FlgB is a protein of the rod in the bacterial flagellar basal body. The site considered here was mostly helical, with nonpolar side chains interspersed among polar and charged ones, and its partner was a 92-residue minibinder.

Target sequence: MSLFDSTQLALETAMRGASMRQELLTNNLANINTPGYQRQDLDFHSALKSAQASGVDPTEVSFRPSTDPTRTVRADGSGLDADQESATLAKNTLEYQALVQVLGARNTIMQIAMGVR

Starting binder sequence: SYAKKMIAEGLAISEVAASLIERMPDPFPYLLFIAAEELLDLAKGAREHGVPVSPRMRRVHERFQRIFEEKFGGKDEQIRRILERIAEEMRK

Backbone model:
């Protein structure tokens, strides 16, 4: 018996992916002026869609952060755009918050349906 | 009946998901994909338990289709296929 269905587990796994991405994007901003720093990111959306299409248990999805050597901070401040990094971070934060809200609503509604209040 | 109640609760979750996606300026496709998969399961469950497809379910499906067109330009094969499967299931 599982207290969580596959949709619940997929949403929780997506939250984990968004959280990991948040850390990477935060590091990009923290190192925006660090010569030699290579931009990091994580494409957790593709990993989850691929796993779901293949029938892989979403809790077993392994997220693999990547770096891009062509996106390296140079001494003159070129290589990364702080405004673009901030916008990407803000979008990821909104995605994380939406996932939290869907899970919260889902938990509340499921509790009412089961008579748990 | 219990099946009708569970389907109604599932639709409420679908409506929350739709509202959240609609408010996001640049939502990621996976959120709509998961919500659509859940709606497909609700449509199958309604048929399996003899619960007629409600106008509420049809409205959620139409709302997901509008989100798909407006937020994603109708350009995601996995989402398009799931939305088509939902329509097929509701016609049964």
């Amino acid at each position: 018996m599982s207290l969580f269905d596959s949709t619940q587990l997929a949403l929780e796994t997506a939250m984990r992916g968004a959280s990991m991405r948040q850390e990477l994007l935060t590091n990009n901003l923290a190192n925006i002026n660090t010569p030699g720093y290579q931009r990091q990111d994580l494409d957790f959306h593709s990993a989850l869609k691929s796993a779901q299409a293949s029938g892989v248990d979403p809790t077993e999805v392994s997220f693999r952060p990547s770096t891009d050597p062509t996106r390296t901070v140079r001494a003159d401040g070129s290589g990364l755009d702080a405004d673009q990094e901030s916008a990407t971070l803000a979008k990821n934060t909104l995605e994380y918050q939406a996932l939290v809200q869907v899970l919260g609503a889902r938990n509340t509604i499921m509790q009412i349906a089961m008579g748990v209040r | 009946s219990y099946a009708k109640k569970m389907i109604a609760e599932g639709l409420a979750i679908s409506e929350v998901a739709a509202s959240l996606i609609e408010r996001m300026p640049d939502p990621f496709p996976y959120l709509l994909f998961i919500a659509a998969e859940e709606l497909l399961d609700l449509a199958k469950g309604a048929r399996e338990h003899g619960v007629p497809v409600s106008p509420r379910m049809r409205r959620v499906h139409e709302r997901f289709q509008r989100i798909f067109e407006e937020k994603f330009g109708g350009k995601d094969e996995q989402i398009r296929r799931i939305l088509e499967r939902i329509a097929e299931e509701m016609r049964k």

All structures and binding outcomes here were computed, and none was measured. Each mutant was built on and compared with the reference, meaning the best design up to that point.

## Mutant 1: positions 20 and 45

With valine in place of Leu20 and tyrosine in place of Gly45, the binder was predicted to form a far tighter complex than the starting design. In helix 1, Leu20 had rested on target Gln101, whereas Val20 met the target's nonpolar Ala98 and Val102. In helix 2, Tyr45 reached target Leu3, where glycine had made no lasting contact. Both mutations plausibly buried more nonpolar surface, though their shares could not be separated. This mutant became the reference.

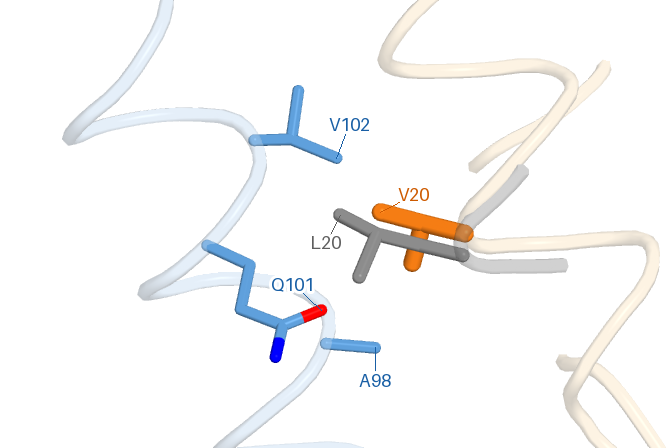
Valine in place of Leu20 near target Ala98, Gln101 and Val102, with the old side chain gray, the new one orange and target residues blue. Throughout, dashed lines are the polar contacts of just the one model drawn; the description keeps to bonds found in a majority of the models.

## Mutant 2: positions 26 and 28

Putting asparagine in place of Asp26 and tyrosine in place of Phe28 greatly loosened the binder's modelled grip. Both sat in the loop after helix 1. Tyr28 kept phenylalanine's contacts with target His45 and Glu95, but neutral Asn26 lost the salt bridge to target Lys91. The missing charge was a likely cause, although the added hydroxyl could also have mattered. Neither mutation was kept.

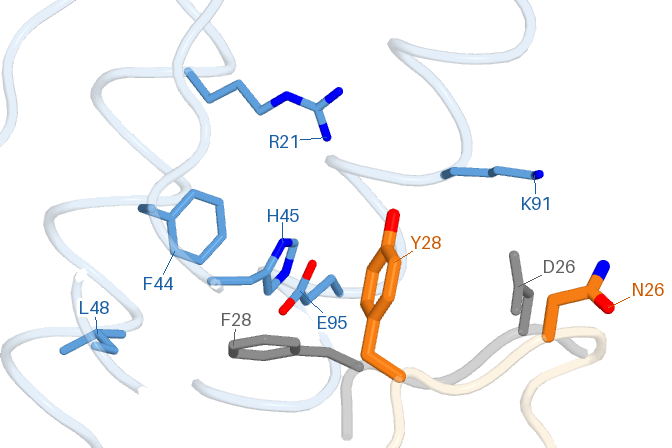
Asparagine in place of Asp26 and tyrosine in place of Phe28, near target His45, Lys91 and Glu95.

## Mutant 3: positions 30 and 34

Glutamine in place of Tyr30, with methionine in place of Ile34, decreased predicted affinity. In helix 2, Tyr30 had lain against target Leu48, while Gln30 only grazed target Lys49 and Gln52. Met34 retained target Leu11 and added Ala10. This pointed to the lost ring without clearing methionine, and the reference stood.

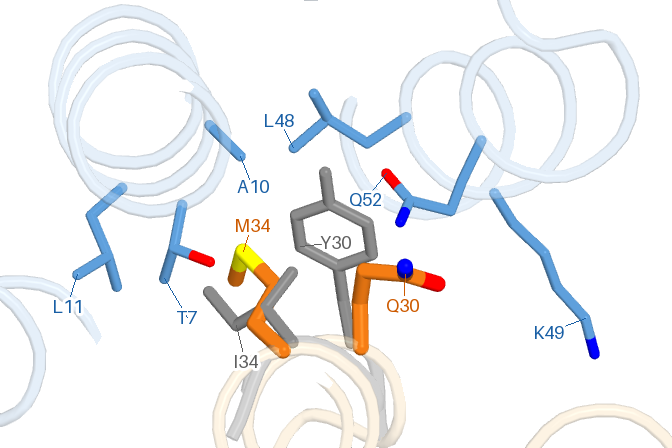
Glutamine in place of Tyr30 and methionine in place of Ile34, near target Ala10, Leu11, Leu48, Lys49 and Gln52.

## Mutant 4: position 38

Set against the reference, the mutant with glutamine in place of Glu38 showed inferior computed binding. From helix 2, Glu38 had touched target Phe4 and Thr7 and formed a salt bridge with target Arg106. Only the threonine contact survived. Glutamine is about the same size but neutral, so charge probably mattered here. Glu38 stayed.

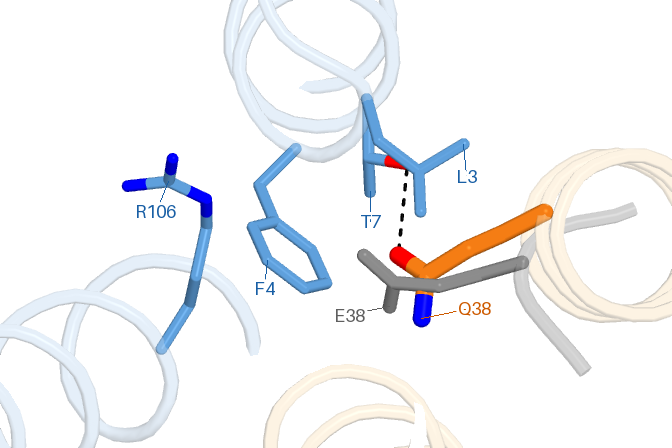
Glutamine in place of Glu38, near target Phe4, Thr7 and Arg106.

## Mutant 5: position 76

With tyrosine in place of Asp76, predicted binding was judged worse. The aspartate, in a binder loop, had formed a salt bridge with target Lys49, which tyrosine hardly touched. A larger side chain apparently could not make up for the charge pair, and the mutation was dropped.

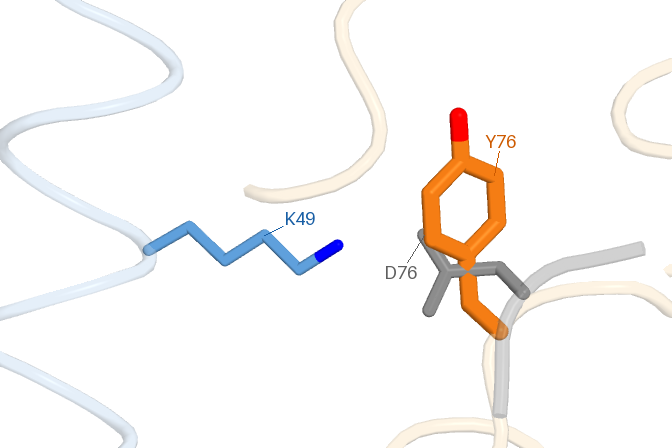
Tyrosine in place of Asp76, near target Lys49.

## Mutant 6: position 42

Proline in place of Leu42 left a binder expected to be far weaker. Leu42 had leaned on target Phe4, but the mutant could not be placed reliably on the target, so its contacts were unknown. Proline lacks the backbone amide hydrogen that helices use for hydrogen bonding and may have disrupted helix 2. Leucine was retained.

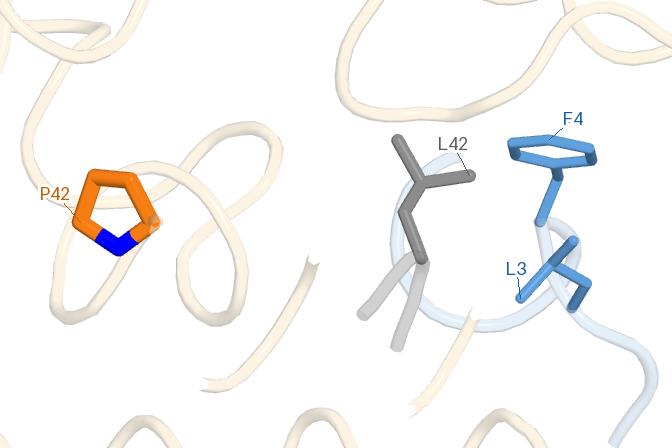
Proline in place of Leu42, with the mutant laid onto the reference's pose near target Leu3 and Phe4.

## Mutant 7: position 13

The modelled complex with glutamine in place of Ile13 was likely looser than the reference's. From helix 1, isoleucine had contacted target Arg106, Ile109 and Met110. Glutamine touched target Ala105 and Ile109, and binder Glu9 lost its contact with the latter. A polar amide seemed a poor match for this largely nonpolar patch and was not kept.

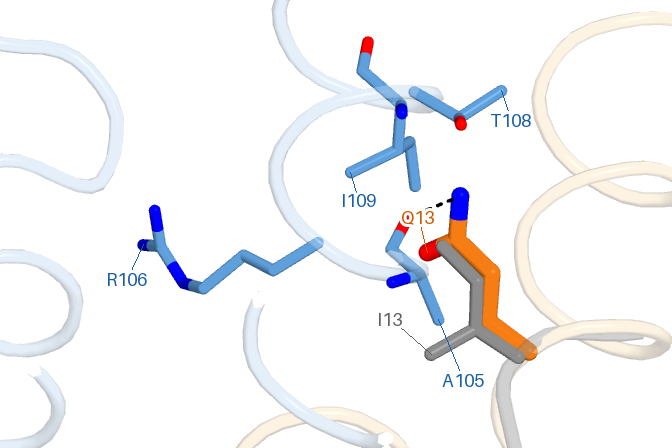
Glutamine in place of Ile13 near target Ala105, Arg106 and Ile109, with the old binder laid onto the new pose.

## Mutant 8: position 37

Introducing asparagine in place of Glu37 improved the binder's predicted grip. This helix 2 position still touched target Gln52 but no longer hydrogen-bonded to it. Elsewhere, binder Phe28, Tyr30 and Phe33 gained contacts with target Lys91, His45 and Lys49, respectively. The shorter, neutral side chain may have let its neighbours settle closer. Asn37 was carried forward.

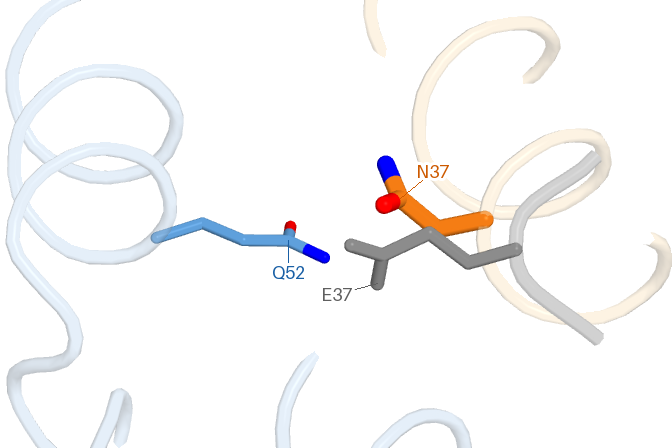
Asparagine in place of Glu37, near target Gln52.

## Mutant 9: position 38

Aspartate in place of Glu38 lowered computed affinity. It preserved the salt bridge to target Arg106 and the hydrogen bond to target Thr7, but no longer reached target Phe4. Binder Arg23 also lost its hydrogen bond to target Gln101. Together with the glutamine result, this suggested that the position needed both charge and length, so glutamate remained.

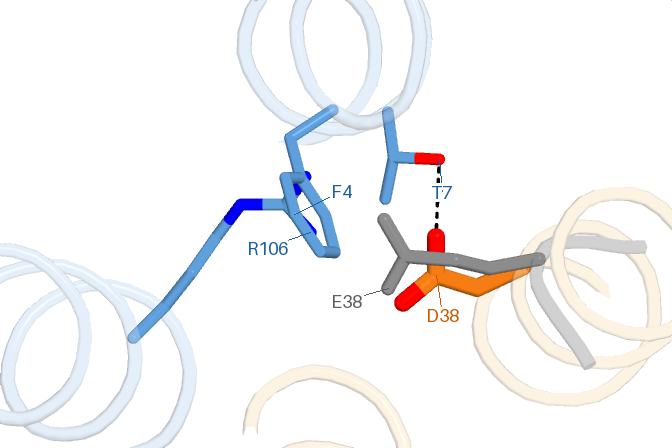
Aspartate in place of Glu38, near target Phe4, Thr7 and Arg106.

## Mutant 10: positions 30 and 38

Compared with the reference, the mutant carrying phenylalanine in place of Tyr30 and asparagine in place of Glu38 was inferior in predicted binding. Phe30 kept the ring's contacts with target Ala14, His45, Leu48 and Lys49. Asn38 still touched target Phe4 and Thr7 but lost the hydrogen bond to Thr7 and the salt bridge to target Arg106, making it the likelier cause. Both mutations were set aside.

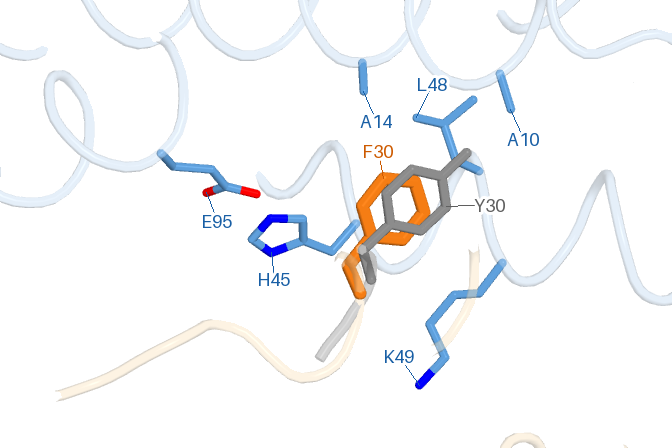
Phenylalanine in place of Tyr30, near target Ala14, His45, Leu48 and Lys49.

## Mutant 11: positions 42 and 45

With glutamate in place of Leu42 and methionine in place of Tyr45, modelled binding was rated worse. Leu42 had covered target Leu3 and Phe4, whereas Glu42 found no stable partner. Met45 only brushed target Leu3, on which tyrosine had rested. The pair probably left this hydrophobic patch less well covered, and the reference was unchanged.

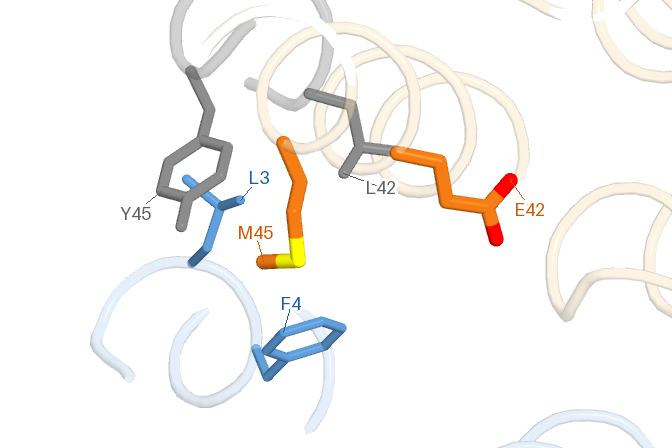
Glutamate in place of Leu42 and methionine in place of Tyr45, near target Leu3 and Phe4.

## Mutant 12: positions 19 and 30

Aspartate in place of Ser19 and histidine in place of Tyr30 gave a far weaker predicted binder. Position 19, in helix 1, made no lasting target contact either way. His30 kept target His45 and hydrogen-bonded to target Glu95, but abandoned target Ala14, Leu48 and Lys49. The smaller, more polar ring may have filled this site poorly, although aspartate could also have destabilized its helix. Neither was adopted.

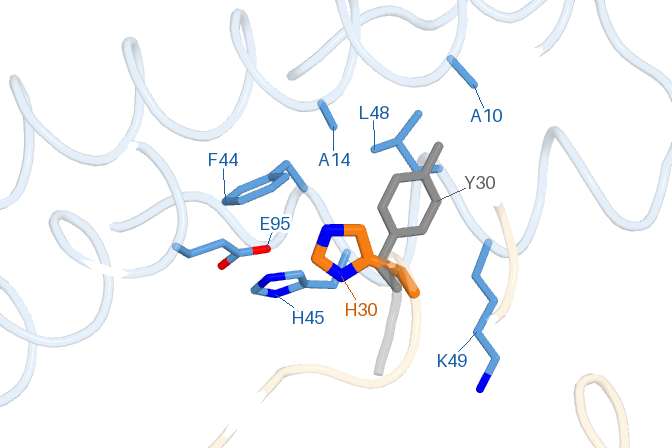
Histidine in place of Tyr30, near target Ala14, His45, Leu48, Lys49 and Glu95.

## Mutant 13: position 33

The complex with leucine in place of Phe33 was predicted to be tighter. In helix 2, phenylalanine had touched target Lys49 and Gln52, and leucine kept only the latter in this comparison. Meanwhile, binder Ile13 reached target Phe4, and binder Gln78 hydrogen-bonded to the backbone of target Lys49. Less bulk may have improved the overall seating, though other contacts were lost. Leu33 joined the reference.

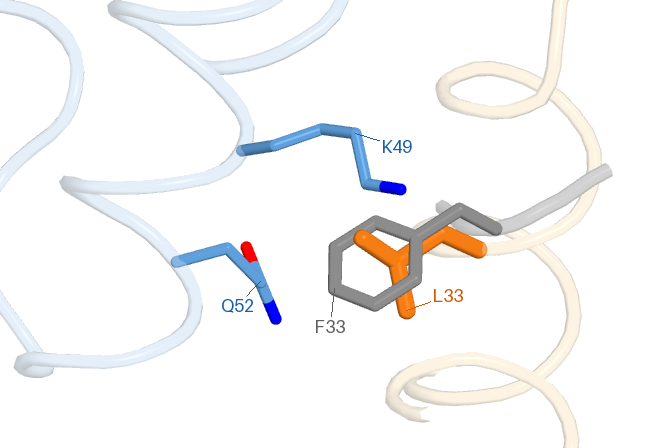
Leucine in place of Phe33, near target Lys49 and Gln52.

## Mutant 14: position 17

Putting leucine in place of Ala17 loosened the computed grip. From helix 1, leucine pressed against target Val102, which alanine had scarcely reached. However, binder Ile13, Leu31 and Leu33 lost contact with target Ile109, Val102 and Gln52, respectively. The extra bulk possibly displaced useful packing, and alanine stayed.

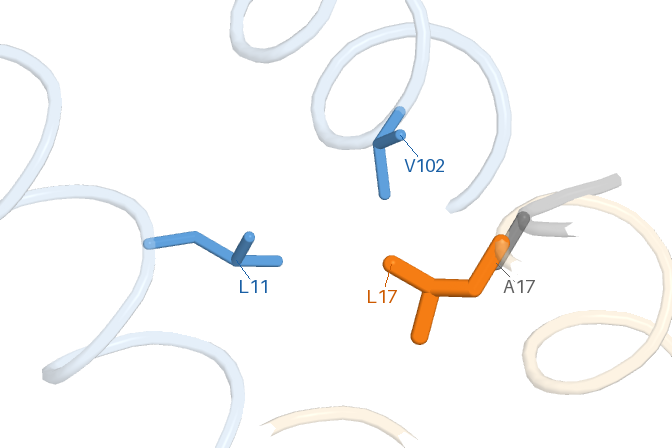
Leucine in place of Ala17, near target Leu11 and Val102.

## Mutant 15: positions 9 and 13

Isoleucine in place of Glu9, with leucine in place of Ile13, increased predicted affinity. In helix 1, Ile9 kept the contact with target Ala113 and added target Phe4. Leu13 had the same target partners as its predecessor: Phe4, Arg106 and Ile109. New hydrophobic packing at position 9 was a plausible explanation, but that mutation was never tested alone. Both were carried forward.

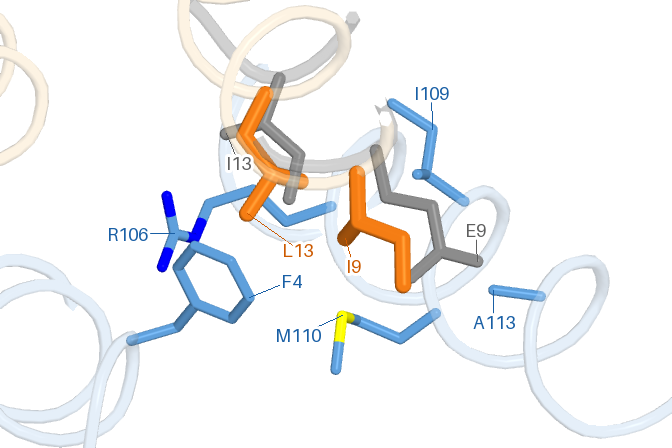
Isoleucine in place of Glu9 and leucine in place of Ile13, near target Phe4, Arg106, Ile109 and Ala113.

## Mutant 16: position 13

Set against the reference, the mutant with methionine in place of Leu13 was about equal in predicted binding. Methionine retained target Phe4, Arg106 and Ile109 and added Met110, while binder Lys5 reached target Ala113. The contacts did not explain why these additions brought no clear gain. Leucine was kept.

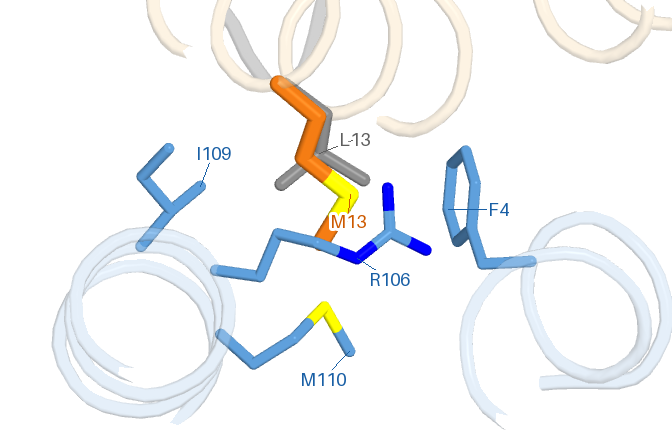
Methionine in place of Leu13, near target Phe4, Arg106, Ile109 and Met110.

## The design and its interface

The best design overall was mutant 15, predicted to bind far better than the start through a confidently modelled interface. It differed from the start by carrying Ile9, Leu13, Val20, Leu33, Asn37 and Tyr45.

Final binder sequence: SYAKKMIAIGLALSEVAASVIERMPDPFPYLLLIAANELLDLAKYAREHGVPVSPRMRRVHERFQRIFEEKFGGKDEQIRRILERIAEEMRK

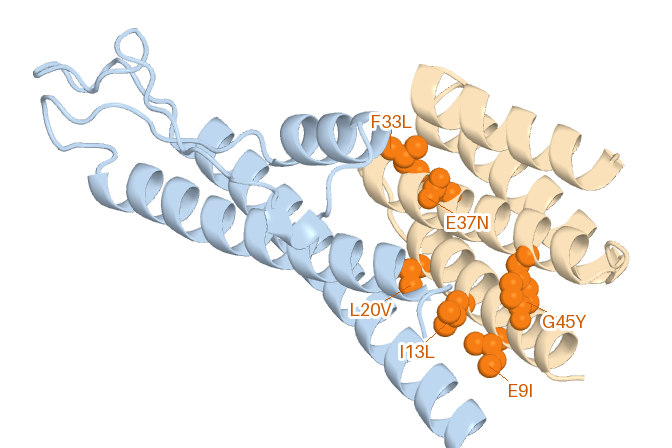
The whole final complex, with the target pale blue, the binder pale orange and side chains that differ from the start as orange spheres.

The predictions favored a nonpolar face on binder helix 1, with Ile9, Leu13, Val16 and Val20 lying along the target helix from Ala98 to Ala113. They also favored hydrophobic residues at binder positions 42 and 45, near target Leu3 and Phe4, and a large aromatic ring at position 30, against target Ala14, Leu48 and Lys49. Near target Gln52, the binder did better with the smaller Leu33 and the shorter, neutral Asn37.

Around this packing, the models favored acidic binder residues facing the target's basic ones: Asp26 with Lys91, Asp76 with Lys49, and Glu38 with Arg106, where glutamate's length seemed to count as well. They argued against removing those charges from the binder, and against a polar side chain at position 13, added bulk at position 17 or proline within helix 2.